Target, a predicted transcriptional regulator containing a DNA-binding HTH domain, from Methanopyri (possibly one domain of the full protein): MNHPRGVISLPRSLVLKRIVGDIAASEHPGKVMRKWRKVFHASQVEVARRMGVSPSVISEYETGKTKAPRVDTVRKFVEALIEIDEERGGNIVSALENVLFSEELLVTLIGIGEFPYPRKLEEVYEAIEAEPVVHHGNVDVFGYTVIDSVKTILEVPARSLIRVYGECPNRVLVFTRIDRGRSPMVAIKAAGVKPSAVVLHGIDKSEVDDIGIKIAEVEGINLATTTESISRISKRLKELTEVQPGDRG
Binder at the outset, a minibinder of 69 residues: SISGLAEILSKLVDVIINYDVSWEEVSDLAYDYFDEVIEEDPGDSDRLEFLFYKGLAFVREFYYAVKGN

Co-folded model of the target and the binder:
Amino acid sequence: MNHPRGVISLPRSLVLKRIVGDIAASEHPGKVMRKWRKVFHASQVEVARRMGVSPSVISEYETGKTKAPRVDTVRKFVEALIEIDEERGGNIVSALENVLFSEELLVTLIGIGEFPYPRKLEEVYEAIEAEPVVHHGNVDVFGYTVIDSVKTILEVPARSLIRVYGECPNRVLVFTRIDRGRSPMVAIKAAGVKPSAVVLHGIDKSEVDDIGIKIAEVEGINLATTTESISRISKRLKELTEVQPGDRG
Amino acid sequence: SISGLAEILSKLVDVIINYDVSWEEVSDLAYDYFDEVIEEDPGDSDRLEFLFYKGLAFVREFYYAVKGN
Repeated sequence: MNHPRGVISLPRSLVLKRIVGDIAASEHPGKVMRKWRKVFHASQVEVARRMGVSPSVISEYETGKTKAPRVDTVRKFVEALIEIDEERGGNIVSALENVLFSEELLVTLIGIGEFPYPRKLEEVYEAIEAEPVVHHGNVDVFGYTVIDSVKTILEVPARSLIRVYGECPNRVLVFTRIDRGRSPMVAIKAAGVKPSAVVLHGIDKSEVDDIGIKIAEVEGINLATTTESISRISKRLKELTEVQPGDRG
Repeated sequence: SISGLAEILSKLVDVIINYDVSWEEVSDLAYDYFDEVIEEDPGDSDRLEFLFYKGLAFVREFYYAVKGN
């Protein structure tokens, strides 16, 4: 059960962490506090009111007159900035959150590539030893994306991740280290994106969740599984992006 | 590398919060940094380029939210 907080929600934890981290990591935390307050276009009076202190207390932190601010003080200061922005529409918090979310996505992408010419889906399946679970056709695919699902599950909402990686409907999406396959398929449906195919790594076709299968059937998404190692999958997909001497005509 | 690209995005946020810069200046700096990252890892360019363009678009949104365009 989520504990009610005035204005801070779980999605904003990235923003809180970044700003608190900037302040805590600086040899001049007060200067960093002032810079972030100005970024939020917040007055010392507005921040002080939210923290239940006088504006002079804020000024003393920002000028360094009060050295070594306590962690709870820093947190309350940053929460005040976030609350002020939320009352004004939340544009700064939302924009920064999107940047920070993209940084988290950097560590989830294992591989991505474009094929030099359209490949048949079955050719891609053969390359990575994928077994079909739901088949809608041997369609042309133009590229692939390999996603670290373990990192995604722990740190990034799957729906947000699919919005970034599922924009290209003519692609094969490979989700690694999947237990049952429900979560990625639910995320795809919720995001409203339709990749040509989804390959679930680390699971046998008999273990795929019934809801995940149903989503693939209803949404017209080809679904397959593979138990090949991530390193071999990545290598074989990368090989498909390379033009060979005497390439087939 | 991926860590190099994450560092670029963090540096661009720092530039925006610390300096009076135009978007064109931020963008030019982003491409200069990205060129360095690609030179260090040319075999991974497709992944890095995809992520770079996605990240840069979000940095642009942040820029205009902060600068009050």

The poses and effects on binding described here are all computed, resting on how favorably a structure prediction model judges each interface; nothing has been measured.

The target site is built mostly from helices. One stretch, from N91 to V107, supplies a largely apolar surface through I92, A95, L96, V99 and L106, interrupted by polar N98 and S102 and by acidic E103. Around it lie R18 and D22, then K35, W36 and V39, and on another side R163, V164 and Y165. Loop residues H41 and L109 and strand residue I112 complete the site.

The binder meets this surface with helices 1 and 3. On helix 1, I2 packs against L106, L9 against E103, and I17 against W36 and V39, while D14 forms a salt bridge with R18 and N18 hydrogen-bonds to K35. On helix 3, R47 and L51 lie near L109, F58 covers N98, V99 and S102, F62 covers A95 and L96, and A65 meets I92. V66 packs against V39, and its backbone hydrogen-bonds to H41.

Each step below makes one or two substitutions in the incumbent, the best design so far. A changed design becomes the incumbent only if its predicted binding improves.

## Step 1: F62L

F62 sits on helix 3 of the binder, its aromatic ring packed against the target's A95 and L96. This substitution puts leucine there, still apolar but smaller and without a ring.

The predicted effect is strongly negative, and the starting design remains the incumbent. The model finds no dependable placement for L62, so its new contacts cannot be read. A likely reason is that leucine fills less of the apolar patch at A95 and L96 than phenylalanine does.

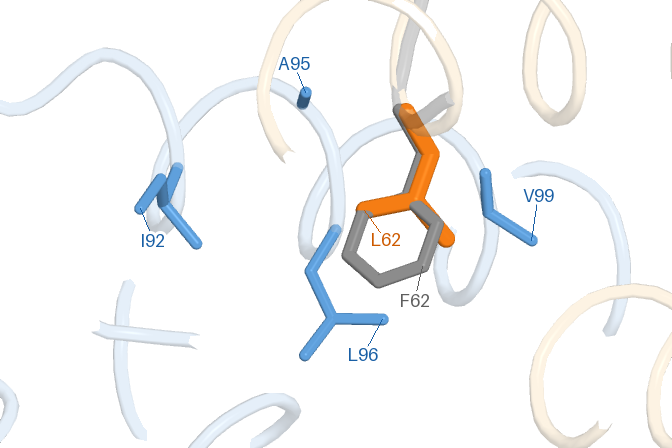
F62L on binder helix 3, laid onto the earlier design's pose, with the old side chain gray, the new one orange and target residues I92, A95, L96 and V99 blue. Throughout, dashed lines are the polar contacts of just the one model drawn; a bond that most other predictions lack is treated as absent in the text.

## Step 2: I2T

I2 lies near the start of helix 1, where its apolar side chain packs against the target's L106. Threonine is a little smaller and brings a hydroxyl group.

Here the predicted effect is positive, and the design with T2 becomes the incumbent. T2 still packs against L106, and its side chain now also hydrogen-bonds to that residue's backbone. The gain plausibly comes from adding a polar contact while keeping the packing.

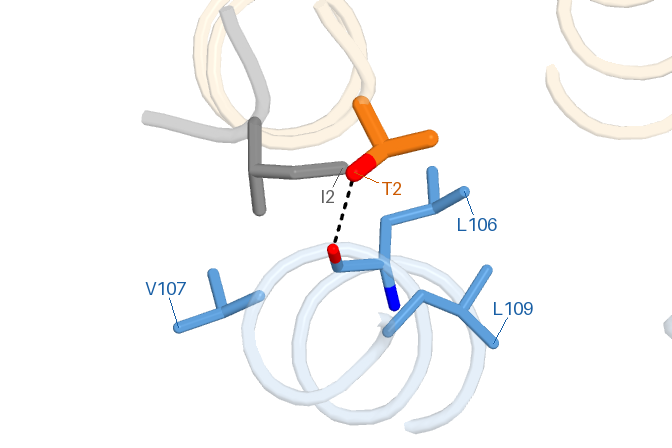
I2T on binder helix 1, beside target residues L106, V107 and L109.

## Step 3: A6Q and E61G

Two substitutions come together. A6, on helix 1, packs against the target's E103 with a very small side chain, and glutamine is longer and polar. E61, on helix 3, only grazes A95 and N98, and glycine removes its side chain altogether.

The pair has a strongly negative predicted effect, so the incumbent stays. Neither new residue is placed with confidence. Glycine tends to loosen helices, which may contribute, but the step cannot show whether position 6, position 61 or both are responsible.

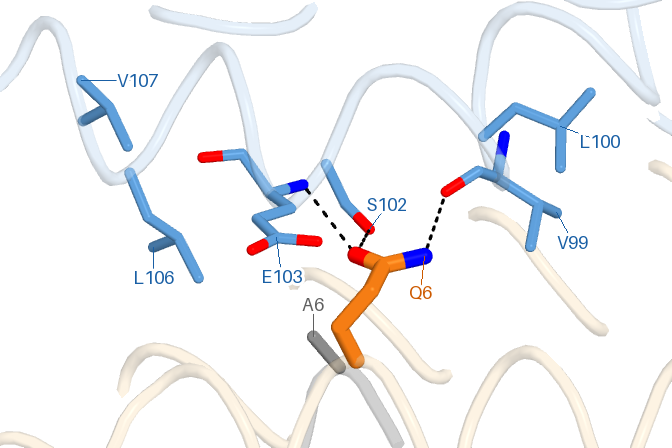
A6Q on binder helix 1, with target residues V99, L100, S102, E103, L106 and V107.

## Step 4: S10A

S10 is on helix 1, and its backbone hydrogen-bonds to the target's E103. Alanine is similar in size but lacks the hydroxyl group.

The outcome is a negative predicted effect, and the incumbent is kept. A10 makes only faint contact with R18 and E103, although F50 on helix 3 gains packing against L109. The weakened contact at E103 fits the result, but since the lost bond was made by the backbone, the contacts do not explain why changing the side chain disturbs it.

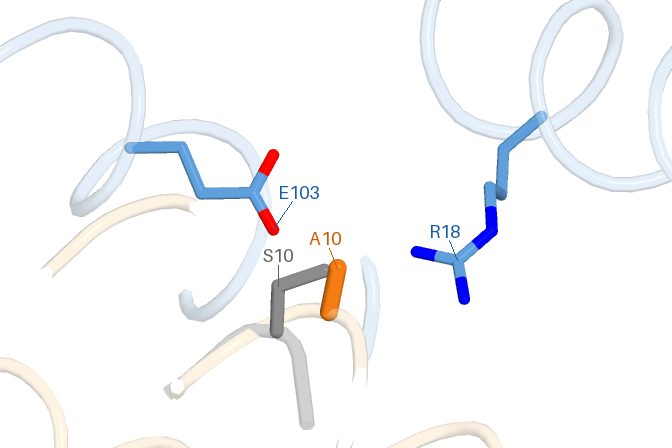
S10A on binder helix 1, next to target residues R18 and E103.

## Step 5: R47Q and F62K

R47, at the start of the helix 3 contact region, packs against the target's I112; glutamine there is shorter and uncharged. F62, further along the same helix, packs against A95 and L96, and lysine replaces its ring with a flexible, positively charged chain.

Together they are predicted to have a strongly negative effect, leaving the incumbent in place. Neither Q47 nor K62 has a reliable modelled position. A charge facing apolar A95 and L96 is a probable problem, and F62L alone was already costly, but the share due to R47Q remains unknown.

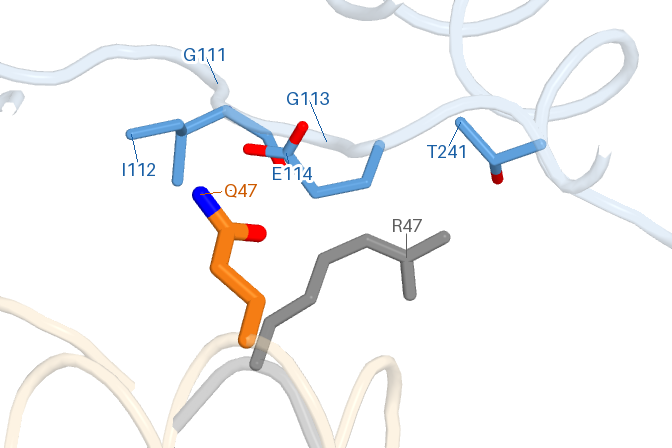
R47Q on binder helix 3, laid onto the earlier design's pose, with target residues G111, I112, G113, E114 and T241.

## Step 6: L5E and F58W

L5, on helix 1, packs against the target's L106, and glutamate exchanges its apolar side chain for an acidic one. F58, on helix 3, packs against N98, V99 and S102, and tryptophan keeps the aromatic character in a larger form.

Again the predicted effect is strongly negative, and the incumbent does not change. The model settles on no trustworthy position for either new side chain. Placing a negative charge against apolar L106 is an expected cost, though the two substitutions are not separated here and F58W may share the blame.

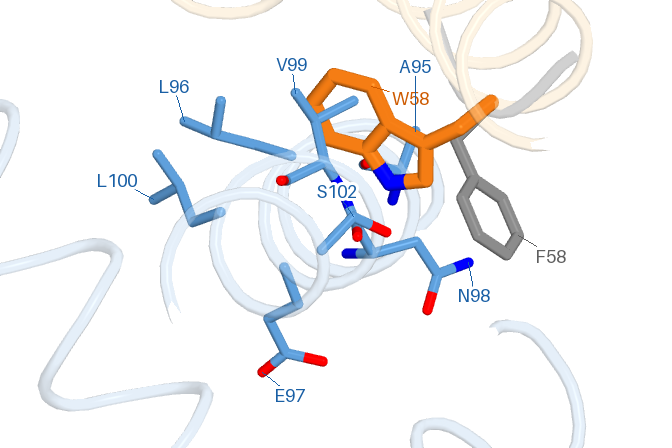
F58W on binder helix 3, laid onto the earlier design's pose, with target residues A95, L96, E97, N98, V99, L100 and S102.

## Step 7: S10E

This step returns to S10 on helix 1, whose backbone hydrogen-bonds to the target's E103. Glutamate is longer than serine and carries a negative charge, in a spot with basic R18 on one hand and acidic E103 on the other.

The predicted effect is negative, and the incumbent survives. E10 merely skims R18 and E103, and the backbone bond is no longer seen. Repulsion from E103 may add to the loss, but uncharged alanine also fared worse here, so charge cannot be the whole story.

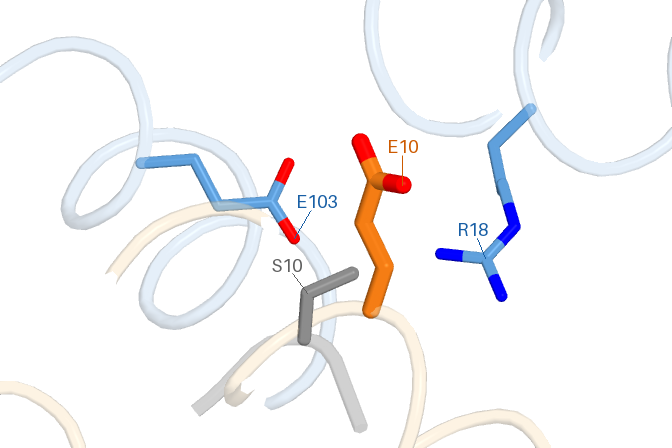
S10E on binder helix 1, with target residues R18 and E103.

## Step 8: A65L

A65 lies late on helix 3, where its small side chain packs against the target's I92. Leucine is also apolar but considerably larger.

For this substitution the predicted effect is strongly negative; the incumbent holds. L65 packs against N91 instead of I92, and its backbone hydrogen-bonds to H41. The extra bulk probably disturbs the close fit at I92, exchanging an apolar neighbor for a polar one.

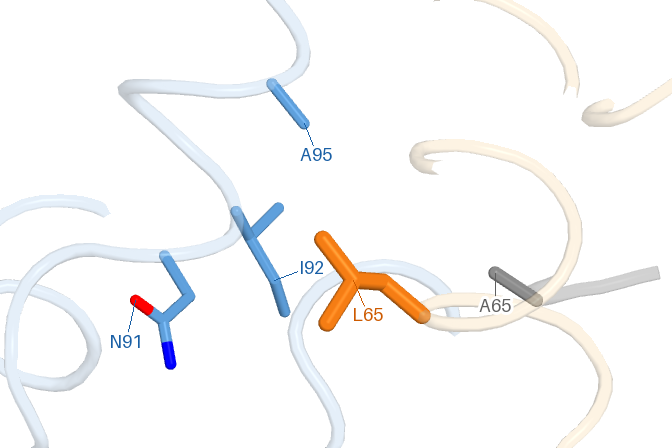
A65L on binder helix 3, with target residues N91, I92 and A95.

## Step 9: A6Y

A6, on helix 1, is changed again, this time alone. The incumbent's alanine packs against the target's E103, and tyrosine brings a large aromatic ring with a hydroxyl group.

The predicted effect proves negative, so alanine stays. Y6 still packs against E103, which means the listed contact survives while the predicted binding weakens. Crowding by the much larger side chain is a reasonable inference.

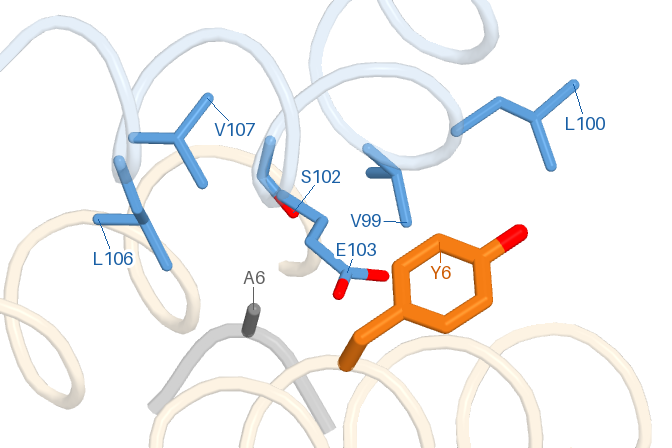
A6Y on binder helix 1, with target residues V99, L100, S102, E103, L106 and V107.

## Step 10: S3I and I17V

Both substitutions are on helix 1. S3 has only a faint contact with the target's L106, and isoleucine makes this position apolar and larger. I17 packs against W36 and V39, and valine is slightly smaller while remaining apolar and branched.

The pair earns a positive predicted effect, and the design carrying I3 and V17 becomes the incumbent. I3 still just brushes L106, and V17 keeps its packing on W36 and V39. Elsewhere, the backbone of S10 gains a hydrogen bond to R18, and V13 gains packing on L96. Those gains on the same helix may account for the improvement, but the two substitutions cannot be credited separately.

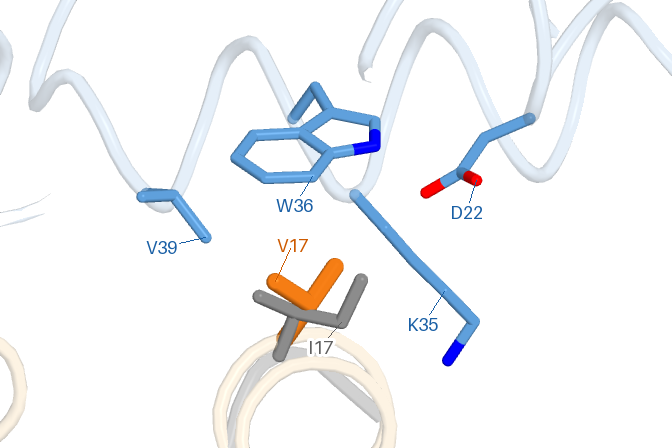
I17V on binder helix 1, with target residues D22, K35, W36 and V39.

## Step 11: V13I and R47E

V13, on helix 1, packs against the target's R18, L96 and V99; isoleucine is slightly larger and equally apolar. R47, on helix 3, packs against I112, and glutamate reverses its charge.

No real change in binding is predicted, and the incumbent is retained. I13 keeps its earlier contacts and adds W36, E47 touches I112 and G113, and T2 gains packing on L109. The apolar character kept at position 13 may explain part of this tolerance. The pair as a whole is neutral, which does not prove that each half is.

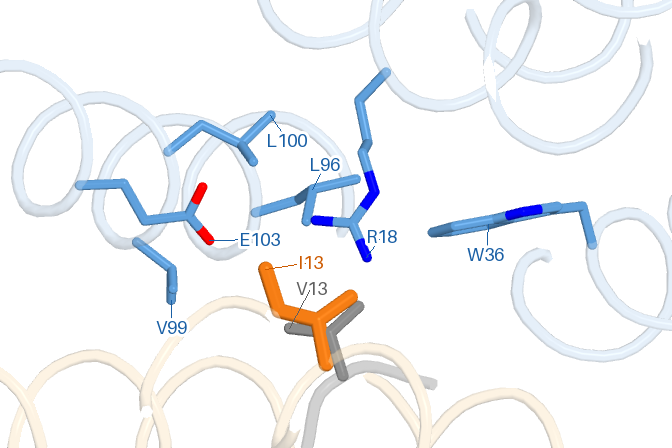
V13I on binder helix 1, with target residues R18, W36, L96, V99, L100 and E103.

## Step 12: K54G and G55A

These neighbors are on helix 3. K54 has a slight contact with the target's V164, and glycine removes its long, charged side chain. G55 has no lasting contact with the target, and alanine adds a small methyl group.

The predicted effect is strongly negative, and the incumbent remains. Neither G54 nor A55 is confidently positioned. The slender contacts these residues had do not explain so large a loss, and the step does not say which substitution causes it.

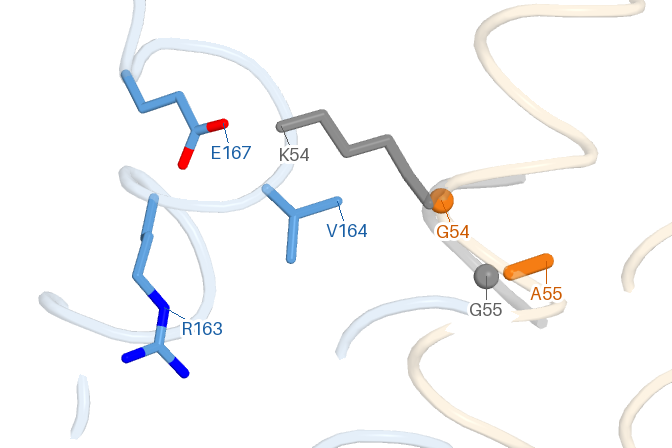
K54G and G55A on binder helix 3, laid onto the earlier design's pose, with target residues R163, V164 and E167.

## Step 13: F58I

F58, on helix 3, now packs against the target's N98, V99 and V164. Isoleucine keeps the position apolar but gives up the aromatic ring.

The predicted effect is neutral, so the incumbent keeps its phenylalanine. I58 still packs against N98 and V99 but loses V164. Apolar cover over V99 may be enough here, with the ring itself less important.

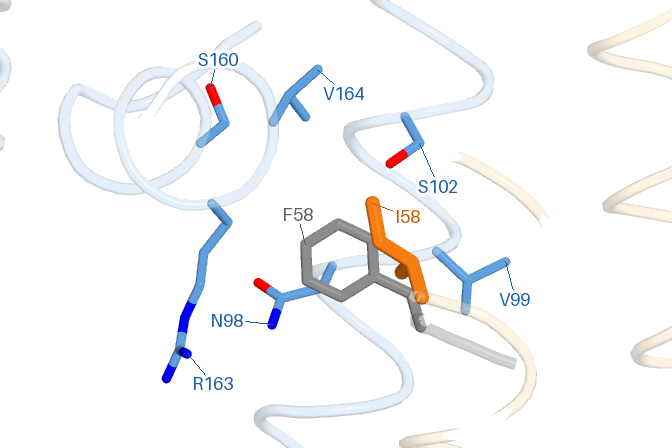
F58I on binder helix 3, with target residues N98, V99, S102, S160, R163 and V164.

## Step 14: K54I

K54, with its slight contact to the target's V164, is now changed alone. Isoleucine replaces a long, positively charged side chain with a shorter, apolar one.

A strongly negative effect is predicted, and lysine stays in the incumbent. I54 hardly meets L105, while F50 gains packing on I112 and F58 on S102. These contacts do not account for the size of the drop.

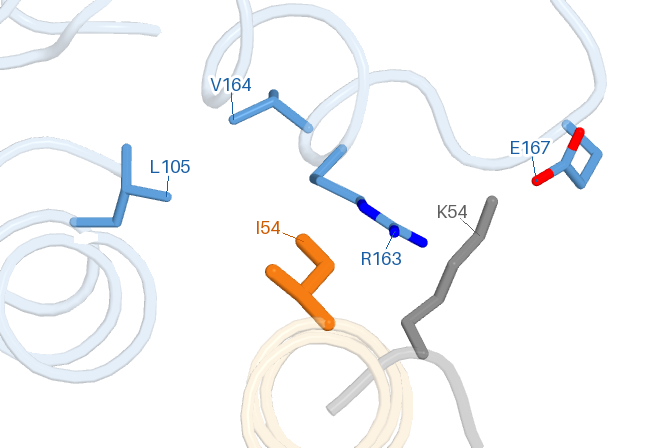
K54I on binder helix 3, with target residues L105, R163, V164 and E167.

## Step 15: V13I and K54G

Two positions seen before are combined. V13, on helix 1, packs against the target's R18, L96 and V99, and isoleucine extends it slightly. K54, on helix 3, lightly touches V164, and glycine strips away its side chain.

Predicted binding is essentially unchanged, and the incumbent stands. I13 again adds W36 to its contacts, T2 again gains L109, and G54 has only a passing contact with R163. Since glycine at 54 is tolerated in this pair, losing lysine's charge is probably not decisive in itself. The loss in step 12 may therefore owe more to G55A, or to the two neighbors changing together.

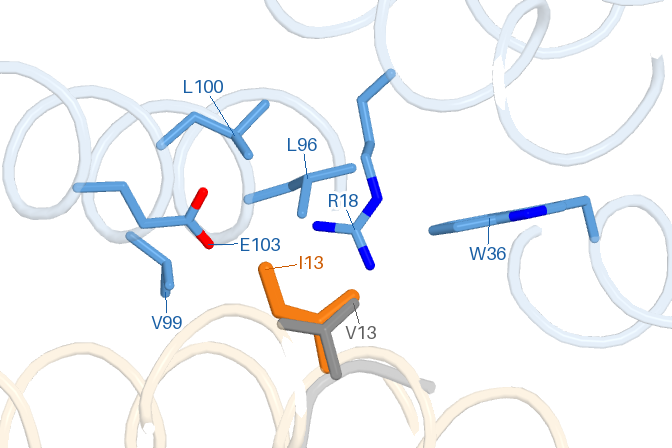
V13I on binder helix 1, from the pair with K54G, with target residues R18, W36, L96, V99, L100 and E103.

## Step 16: V17L

V17, on helix 1, packs against the target's W36 and V39. Leucine is larger and branches further from the backbone.

The predicted effect is strongly negative, and the incumbent is unchanged. L17 still packs against W36 and V39, but the S10 backbone loses its hydrogen bond to R18, and V13 loses its packing on R18 and L96. Leucine has as many carbons as the isoleucine first found here, so its different shape, more than its size alone, may be what disturbs the helix's other contacts.

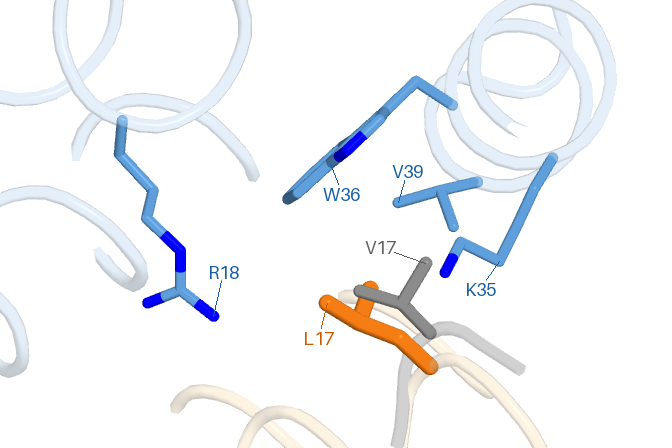
V17L on binder helix 1, with target residues R18, K35, W36 and V39.

## Step 17: E61D and Y64D

E61, on helix 3, lightly touches the target's A95 and N98, and aspartate keeps its charge on a shorter side chain. Y64, on the same helix, has no consistent contact with the target, and aspartate replaces its aromatic ring with a small acidic group.

The pair's predicted effect is strongly negative, and the incumbent persists. Neither aspartate has a dependable modelled position. The target contacts do not explain the result, nor can the loss be divided between the two positions.

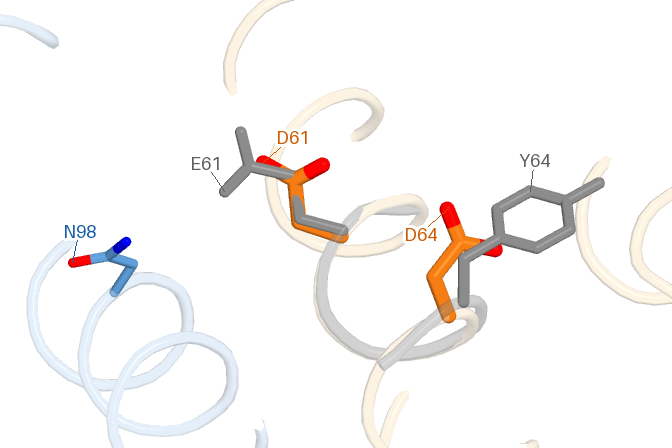
E61D and Y64D on binder helix 3, laid onto the earlier design's pose, with target residue N98.

## Step 18: L5M

L5, on helix 1, packs against the target's L106. Methionine is also apolar, but it is unbranched and more flexible.

The predicted effect is negative, and leucine remains. M5 still packs against L106, so the kind of contact is the same. Its greater flexibility may make that packing less favorable.

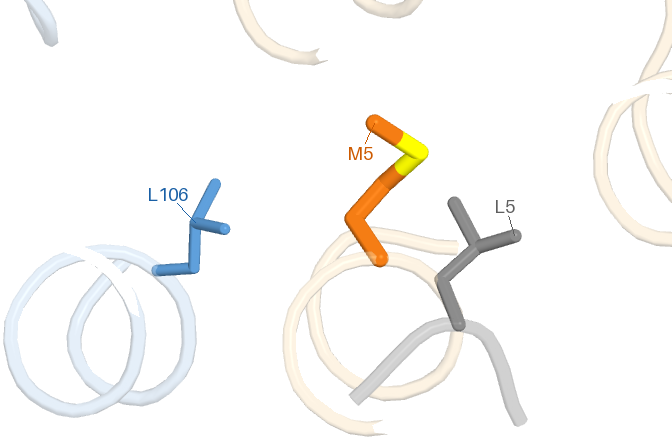
L5M on binder helix 1, with target residue L106.

## What this target wants from a binder

The best design is the incumbent from step 10, which differs from the starting design by I2T, S3I and I17V. Its predicted effect relative to that start is strongly positive.

Final binder: STIGLAEILSKLVDVIVNYDVSWEEVSDLAYDYFDEVIEEDPGDSDRLEFLFYKGLAFVREFYYAVKGN

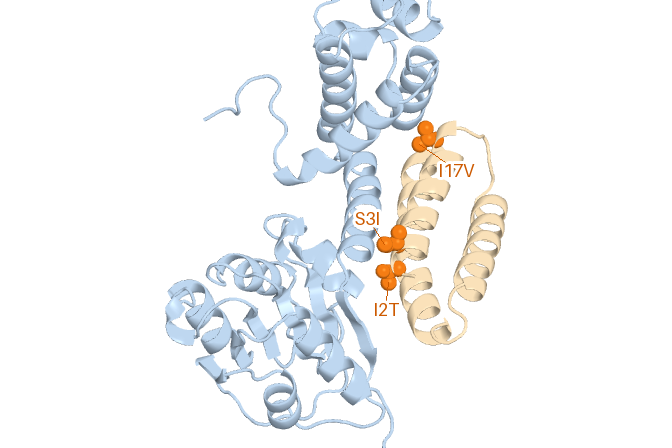
The whole final complex, with the target pale blue, the binder pale orange and the side chains that differ from the start shown as orange spheres.

The predictions favor a closely fitted apolar interface with a few well-placed polar contacts. On helix 3, position 62 wants phenylalanine against A95 and L96: leucine is costly, and lysine fails in a pair. Position 65 wants a small residue such as alanine beside I92. Position 58 is more forgiving, accepting phenylalanine or isoleucine over N98 and V99, while tryptophan is in doubt because it was tried only alongside L5E.

On helix 1, leucine at position 5 suits L106 better than methionine, and glutamate there is a poor prospect, though tested only in a pair. Threonine at position 2 adds a hydrogen bond to L106's backbone. Position 6 favors alanine over tyrosine, and position 10 favors serine over alanine or glutamate. Valine at 17 belongs to the best design and leucine there should be avoided, but valine's own benefit is not separated from that of S3I. At position 13, valine and isoleucine both appear acceptable.

Weak contact is no license to change a residue freely. K54I is costly although K54 barely meets the target, and pairs involving G55, E61 and Y64 also fare badly for reasons the contacts leave open. The salt bridge from D14 to R18 and the contacts of N18 with K35 look useful in the model, but no substitution has tested them.